How do you grip a protein surface where oily side chains sit among serines, glutamines and histidines? A binder has to cover the nonpolar patches without stranding the polar groups, which give up water when they are buried. That is the problem posed by this site on the bacterial glycine cleavage system H protein, and our binder is a nanobody.

Here is the target: MDPAQLKYSASHEWVAVEGETATLGISAFAVKQLTDLVYIELPAVGTQIKTGEPFGEVESVKAVSDLYAPVDGEVLEVNESLQDNLGVLSDDSFGEGWMLKIKLQDPSQVDSLMGQEAYKQHCATG

And here is the starting design: DVQLVESGGGLVQAGGSLRLSCAASGFTFSTYLMIWGRQAPGKGREWVSGINQDGSTTAYASSVKGRFTISRDNAKNTLYLQMNNLKPEDTALYYCARLDPNGILSKPYWGQGTQVTVSS

Structure prediction before any mutation:
């Protein structure tokens, strides 16, 4: 995935849109700040996710963090290999580190998310 | 109980200025990152500007850079957005939010919003 073509939320989830479907993950910035990831929990195929509500979680050695849905949709596919290789979240955050593929309920929701430049500036405050 | 209360919105002609305030209570304001967002009718909420805990680092969406200035007064628990050279496309409900610096993936806590309407 080309990071320049992605959309981003304030809680660091990214969205790659392809027609009426999207791929979701968390950014390299977020992974770097979390450090030492040891566990991930993702929803089942068929789950409805709603913007601003948690869809899953990641755990580091120190804490558990929720993953928040940046848009509404239905889970079509889950990256089940992440449990066996959490390192891809840092090594290829925008590629093999993908978490969900979803059917978008309202594709226009993506238009309100940050582009790469706005997101880089958002990261610069923290 | 955490409260964020925005004020200072109103009707203004294009080219005009407004200053928004966000009064914070129920938490230690100075330890949180703060952002402004806005929501135009029929659209989702978009990020506008952000500021770190002591105000030393600020950030802006490209559509407002050079026209808007975010600031904070930690002694008064207040966040500000000075909006200059307003355009009709700036018409929106403006919200402030806090971000927990220790919860990198935590979602923003949003206020109730203040309406800004820019007439042409």
């Amino acid at each position: 995935m080309d990071p320049a073509q992605l959309k981003y939320s304030a809680s660091h989830e990214w969205v790659a849109v392809e027609g009426e479907t999207a791929t979701l993950g968390i950014s390299a910035f977020a992974v770097k700040q979390l450090t030492d990831l040891v566990y991930i929990e993702l929803p089942a195929v068929g789950t409805q996710i709603k913007t601003g509500e948690p869809f899953g979680e990641v755990e580091s050695v120190k804490a558990v963090s929720d993953l928040y849905a940046p848009v509404d949709g239905e889970v079509l596919e889950v990256n089940e290999s992440l449990q066996d290789n959490l390192g891809v979240l840092s090594d290829d955050s925008f590629g093999e580190g993908w978490m969900l593929k979803i059917k978008l309920q309202d594709p226009s929701q993506v238009d309100s998310l940050m582009g790469q430049e706005a997101y880089k500036q958002h990261c610069a405050t923290g | 109980d955490v409260q964020l209360v925005e004020s200072g919105g109103g009707l203004v002609q294009a080219g005009g200025s407004l200053r928004l305030s966000c009064a914070a209570s129920g938490f230690t304001f100075s330890t949180y990152l703060m952002i402004w967002g806005r929501q135009a009718p029929g659209k989702g909420r978009e990020w506008v500007s952000g500021i770190n805990q002591d105000g030393s680092t600020t950030a802006y969406a490209s559509s407002v850079k050079g026209r808007f200035t975010i600031s904070r007064d930690n002694a008064k628990n207040t966040l500000y957005l000075q909006m200059n050279n307003l355009k009709p496309e700036d018409t929106a409900l403006y919200y402030c939010a806090r971000l927990d610096p220790n919860g990198i993936l935590s979602k923003p806590y949003w206020g109730q919003g203040t309406q800004v309407t820019v007439s042409s």

Every structure and binding outcome we discuss is a computer prediction, with no measurement behind it. Numbering runs sequentially along each chain, without an antibody scheme. Each step makes substitutions in the best binder so far, which we call the template.

At the outset, the binder's CDR3 loop places I104, L105 and K107 against the target, while CDR2 and framework residues meet the target's C-terminal region.

## Step 1: K107F

With K107F, predicted affinity falls far below the template's. The lysine rests against target G52 and Y68 and hydrogen-bonds to the G52 backbone. Phenylalanine cannot make that bond and may be too bulky, but we have no reliable pose to check.

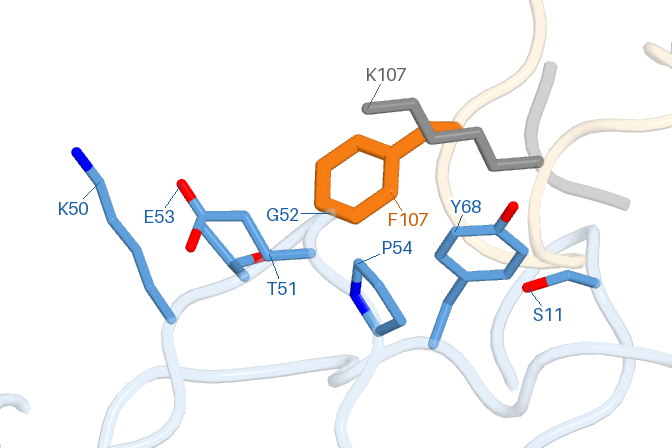
K107F overlaid on the template's pose near target G52 and Y68, with the old side chain gray, the new one orange and target residues blue. Each close-up shows one of several predicted models, with close polar atoms joined by dashes; the discussion ignores those that don't recur across predictions.

## Step 2: G50N

Our model estimates that G50N sharply weakens binding. This CDR2 glycine only grazes target T125, and the variant cannot be placed with confidence. Perhaps there is little room for a side chain here.

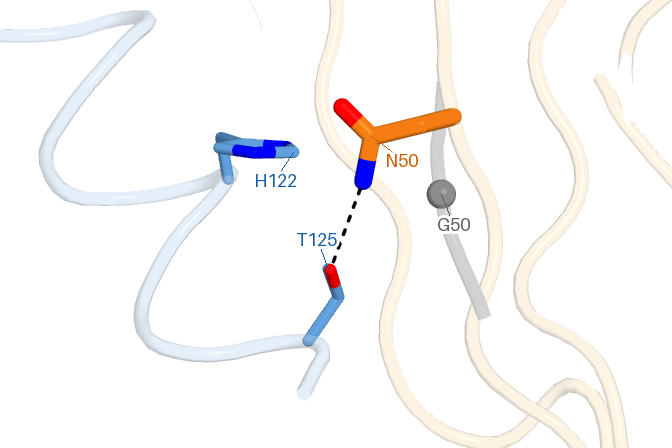
G50N beside target H122 and T125.

## Step 3: L105I

For binding, L105I is predicted to be very detrimental. The leucine nestles against target I26, L34 and S65, whereas isoleucine yields no dependable pose. The two are isomers, so we suspect shape: isoleucine branches closer to the backbone.

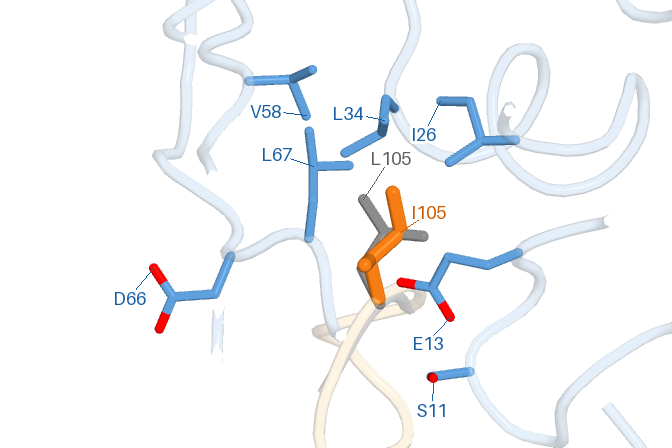
L105I among target I26, L34 and V58.

## Step 4: L33F+G50M+N52S+I104F

Against the template, L33F+G50M+N52S+I104F underperforms badly in the model. Binder I104 had lain against target H12, F29, Q33 and L34, while the other three brushed T125. Three positions grow, so crowding is plausible, but without a trustworthy structure we cannot assign blame.

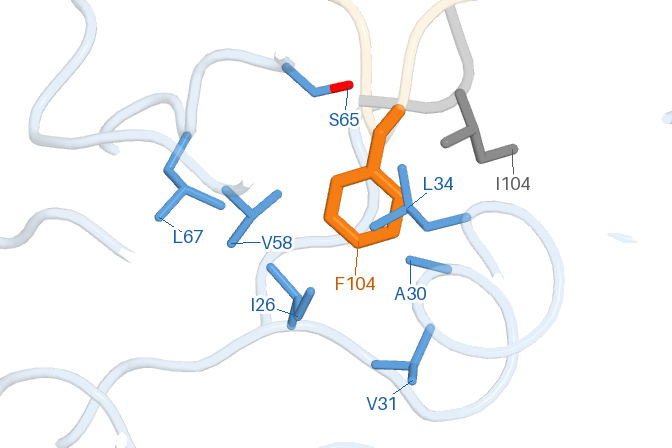
I104F overlaid on the template's pose near target A30 and L34.

## Step 5: T58V+L99I+L105F+S106Y

Predicted affinity is greatly diminished by T58V+L99I+L105F+S106Y. Of these binder positions, only L105 was firmly seated on the target. Two neighbouring aromatic rings may overfill the space around CDR3, though the new contacts remain uncertain.

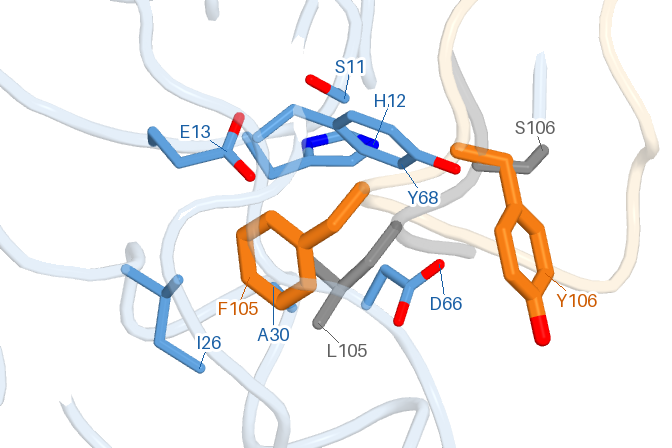
L105F+S106Y overlaid on the template's pose near target S11, I26 and Y68.

## Step 6: K107V

We estimate that K107V costs a great deal of binding, and no convincing complex emerges. Valine lacks the lysine's hydrogen-bonding tip and may be too short to span target G52 and Y68.

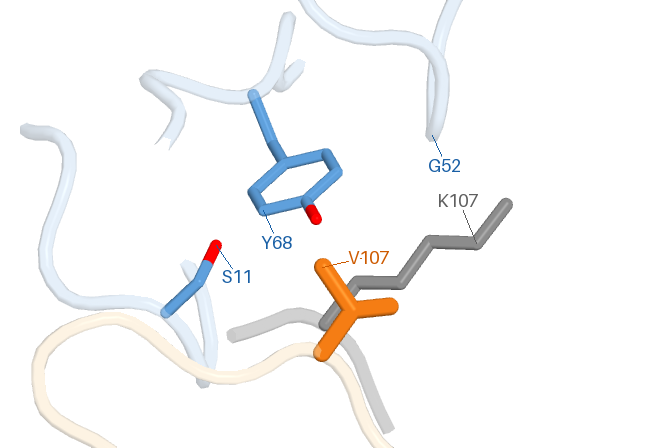
K107V with target S11, G52 and Y68.

## Step 7: T57H

T57H is strongly unfavorable for modelled binding. The CDR2 threonine skims target A124 and T125, and histidine leaves the pose unresolved. Such light contacts do not explain so large a loss.

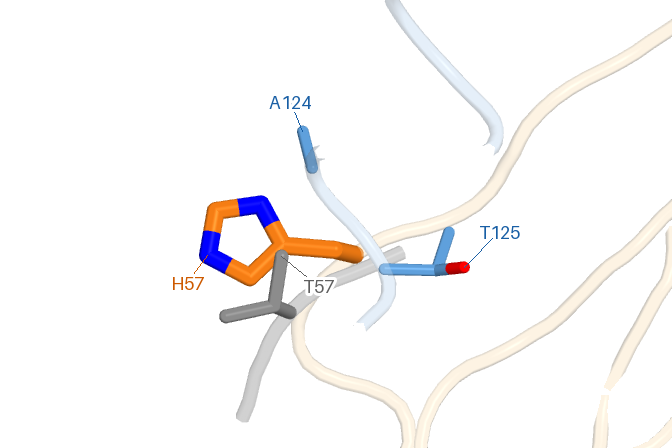
T57H beside target A124 and T125.

## Step 8: I51L+A59T+L99S+K107N

The set I51L+A59T+L99S+K107N trails the template by a wide computed margin. It alters two established contacts, binder A59 on target Q121 and binder K107 on target G52 and Y68. With no reliable pose, we cannot separate the four effects.

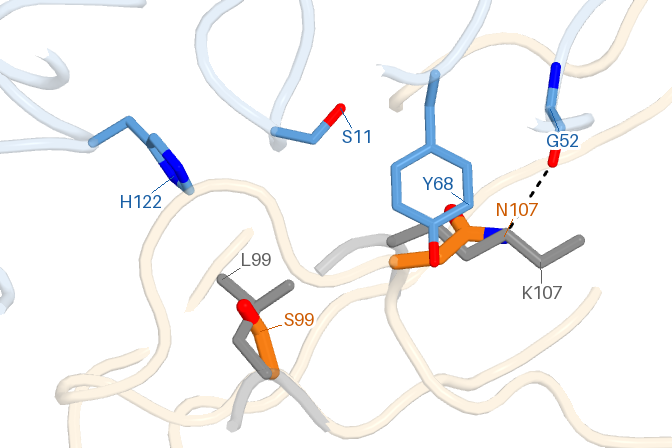
K107N+L99S with target G52, Y68 and H122.

## Step 9: L33A+N52Q+T58N+P108V

Expected affinity drops steeply with L33A+N52Q+T58N+P108V. The first three original residues lightly touch target T125, and the proline grazes target A10. The variant has no settled placement, and these slight contacts leave the cause open.

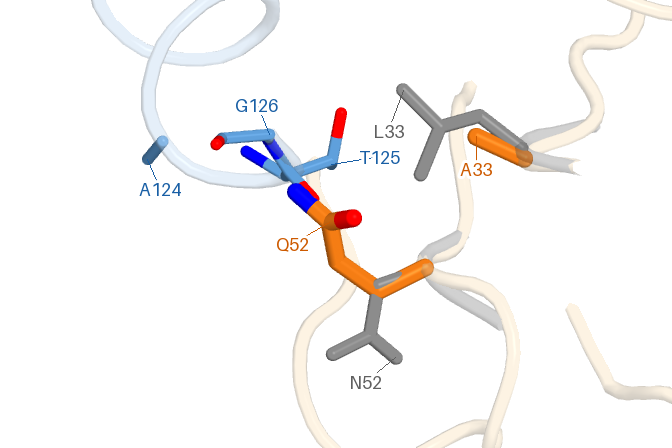
N52Q+L33A overlaid on the template's pose near target A124, T125 and G126.

## Step 10: K107L

Our model estimates that K107L greatly boosts binding. Leucine gives up the hydrogen bond but still lies against target G52 and Y68. It may supply lysine's nonpolar contact without the cost of partly burying a charge. Recall that phenylalanine and valine both fare badly, so length and shape seem to matter too. We carry K107L forward in the template.

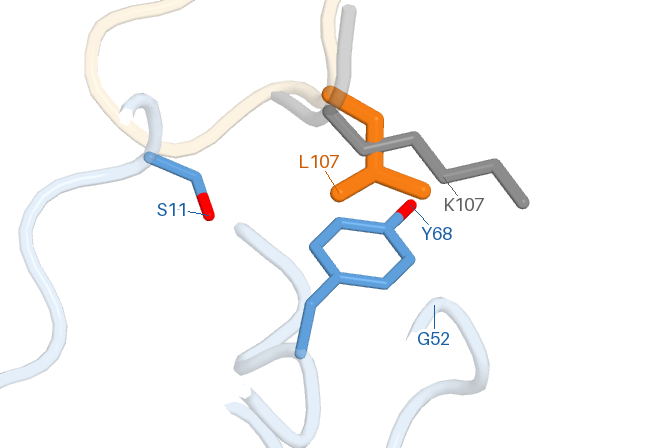
K107L with target S11, G52 and Y68.

## Step 11: L105I

On this template, L105I is again highly detrimental to predicted binding. Leucine here contacts target L34 and S65, while isoleucine gives no credible pose. The gain at binder position 107 does not rescue it.

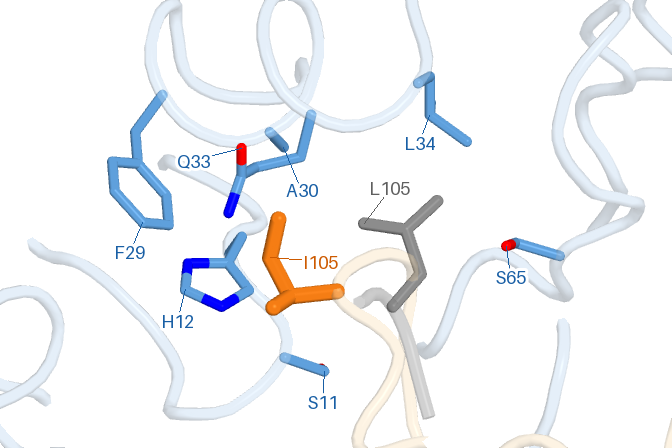
L105I near target Q33, L34 and S65.

## Step 12: L105D

L105D falls far short of the template in computed binding. Its contacts cannot be established, but a carboxylate beside target L34 would probably shed water with little in return.

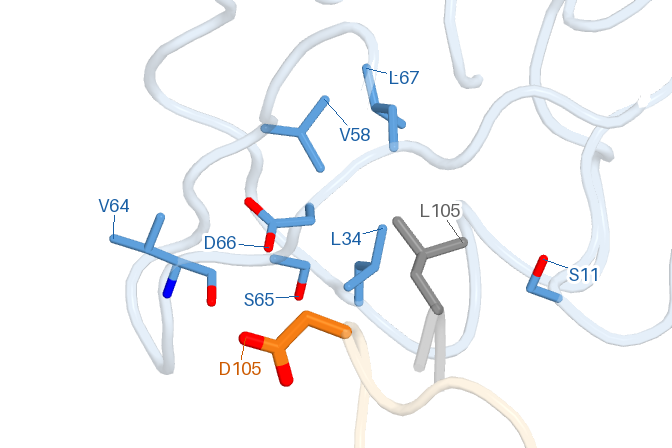
L105D overlaid on the template's pose near target L34, S65 and D66.

## Step 13: L33Y+N102G+L105F+L107K

With L33Y+N102G+L105F+L107K, predicted affinity is much lower, and the pose is uncertain. The set undoes the helpful leucine at 107 and replaces the one facing target L34 and S65. Either could hurt, as could the other two substitutions.

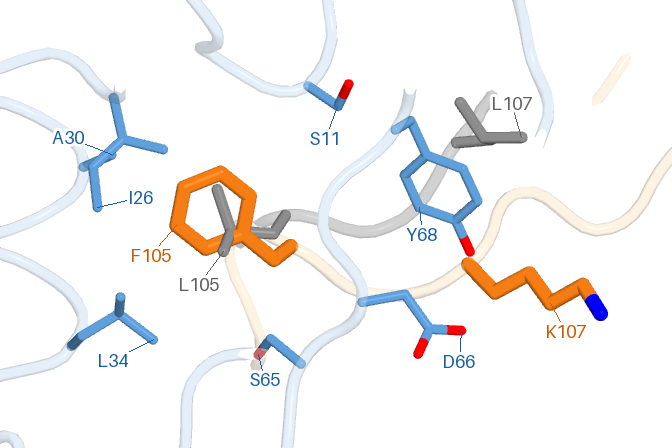
L105F+L107K with target L34, S65 and Y68.

## Step 14: L105T

We calculate that L105T severely reduces binding, with no dependable pose. Threonine is shorter and more polar than leucine, and probably cannot reproduce its fit against target L34 and S65.

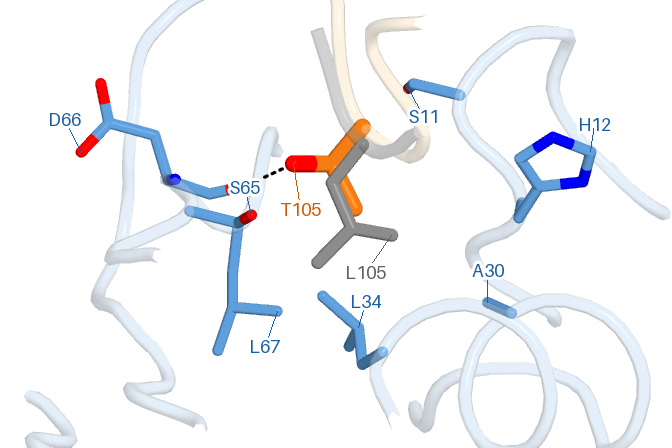
L105T among target L34, S65 and L67.

## Step 15: L33Y+T57V+L99I+L107P

For binding, L33Y+T57V+L99I+L107P is predicted to be very harmful. This time we can inspect the complex. In CDR1, binder Y33 gains a hydrogen bond to target T125, which binder N52 and V57 also press against. However, binder P107 keeps target Y68 and loses G52. That loss, or proline's constraint on the loop, may outweigh the additions. Notice that a new hydrogen bond does not guarantee a better design.

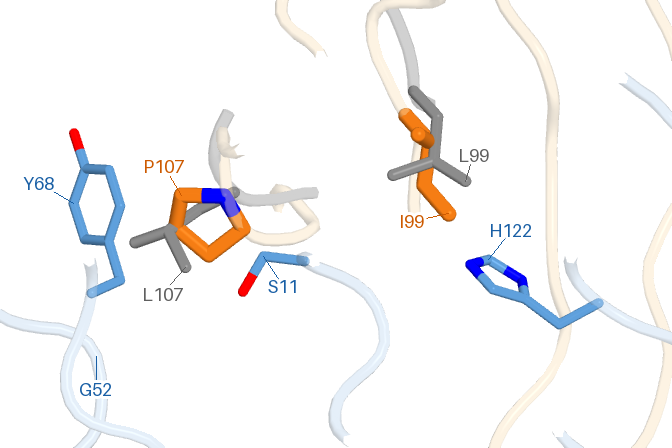
L107P+L99I with target G52, Y68 and H122.

## Step 16: I51L+T57V+T58V+G103P

Against the template, I51L+T57V+T58V+G103P comes out ahead in predicted binding. Binder V57 covers target A124 as well as T125, P103 brushes target S65, and L51 and V58 remain marginal contacts.

Elsewhere, binder N52 settles against target T125, I104 picks up target F29, and the Y60 backbone hydrogen-bonds to target Q121, although binder W47 loses its contact with that glutamine. Proline may steady CDR3 while valine improves the CDR2 fit, but no substitution is tested alone. All four enter the template.

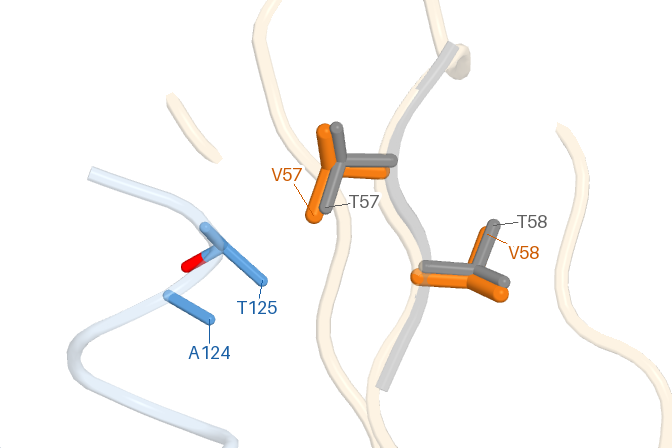
T57V+T58V beside target A124 and T125.

## Step 17: L51I+Q53V+P103G+L107P

Predicted affinity declines with L51I+Q53V+P103G+L107P, so the template stays. Proline at 107 again misses target G52, and position 53 makes no lasting contact before or after. Binder V57 loses target A124, I104 loses target F29, and the Y60 hydrogen bond disappears. Since V57 itself is unchanged, its reach seems to depend on how the whole binder sits.

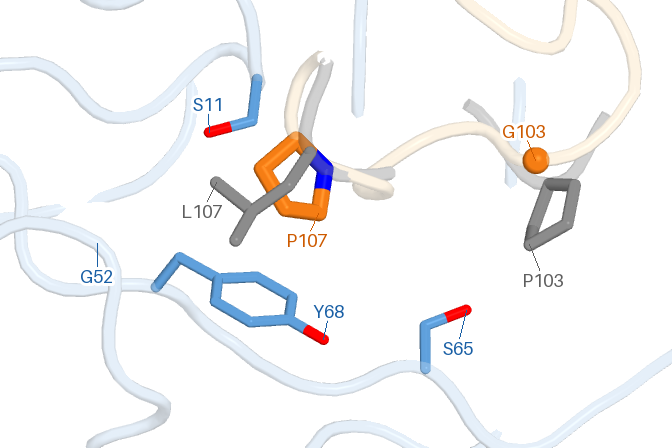
L107P+P103G with target G52, S65 and Y68.

## What this target asks of a binder

The best design carries I51L+T57V+T58V+G103P+K107L, and its predicted binding is far better than the starting design's.

Here is its sequence: DVQLVESGGGLVQAGGSLRLSCAASGFTFSTYLMIWGRQAPGKGREWVSGLNQDGSVVAYASSVKGRFTISRDNAKNTLYLQMNNLKPEDTALYYCARLDPNPILSLPYWGQGTQVTVSS

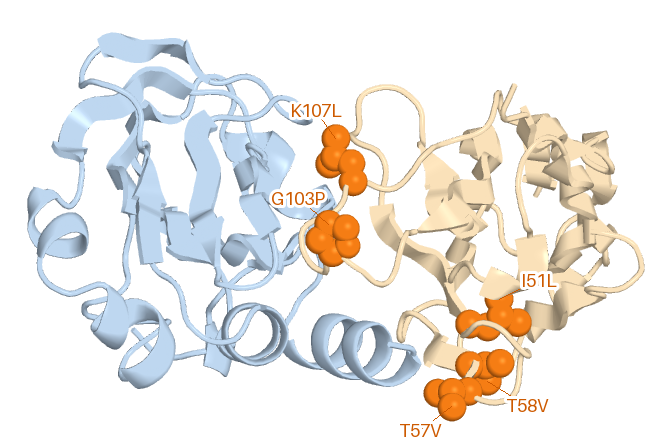
The final complex, with the target pale blue, the binder pale orange and side chains that differ from the start as orange spheres.

The predictions favor three aliphatic side chains in CDR3. I104 lies against target H12, F29, A30, Q33 and L34; L105 meets target I26, L34 and S65; and L107 covers target G52 and Y68. Leucine is the best residue tried at both 105 and 107.

A second patch holds the target's C-terminal region. Binder W47 lays its ring on target M114 and A118, the small A59 meets Q121, and L33, N52 and V57 cover target A124 through G126. The backbones of binder G44 and Y60 add hydrogen bonds to target S112 and Q121, respectively. Valine at 57 and proline at 103 are favored as part of a group with L51 and V58.

What should we avoid? The predictions argue against isoleucine, threonine or aspartate at 105, phenylalanine or valine at 107, asparagine at 50 and histidine at 57. Phenylalanine at 104 or 105 and proline at 107 are also suspect, though they appear only in combinations. Above all, the predictions favor nonpolar side chains whose length and branching match the surface beneath them.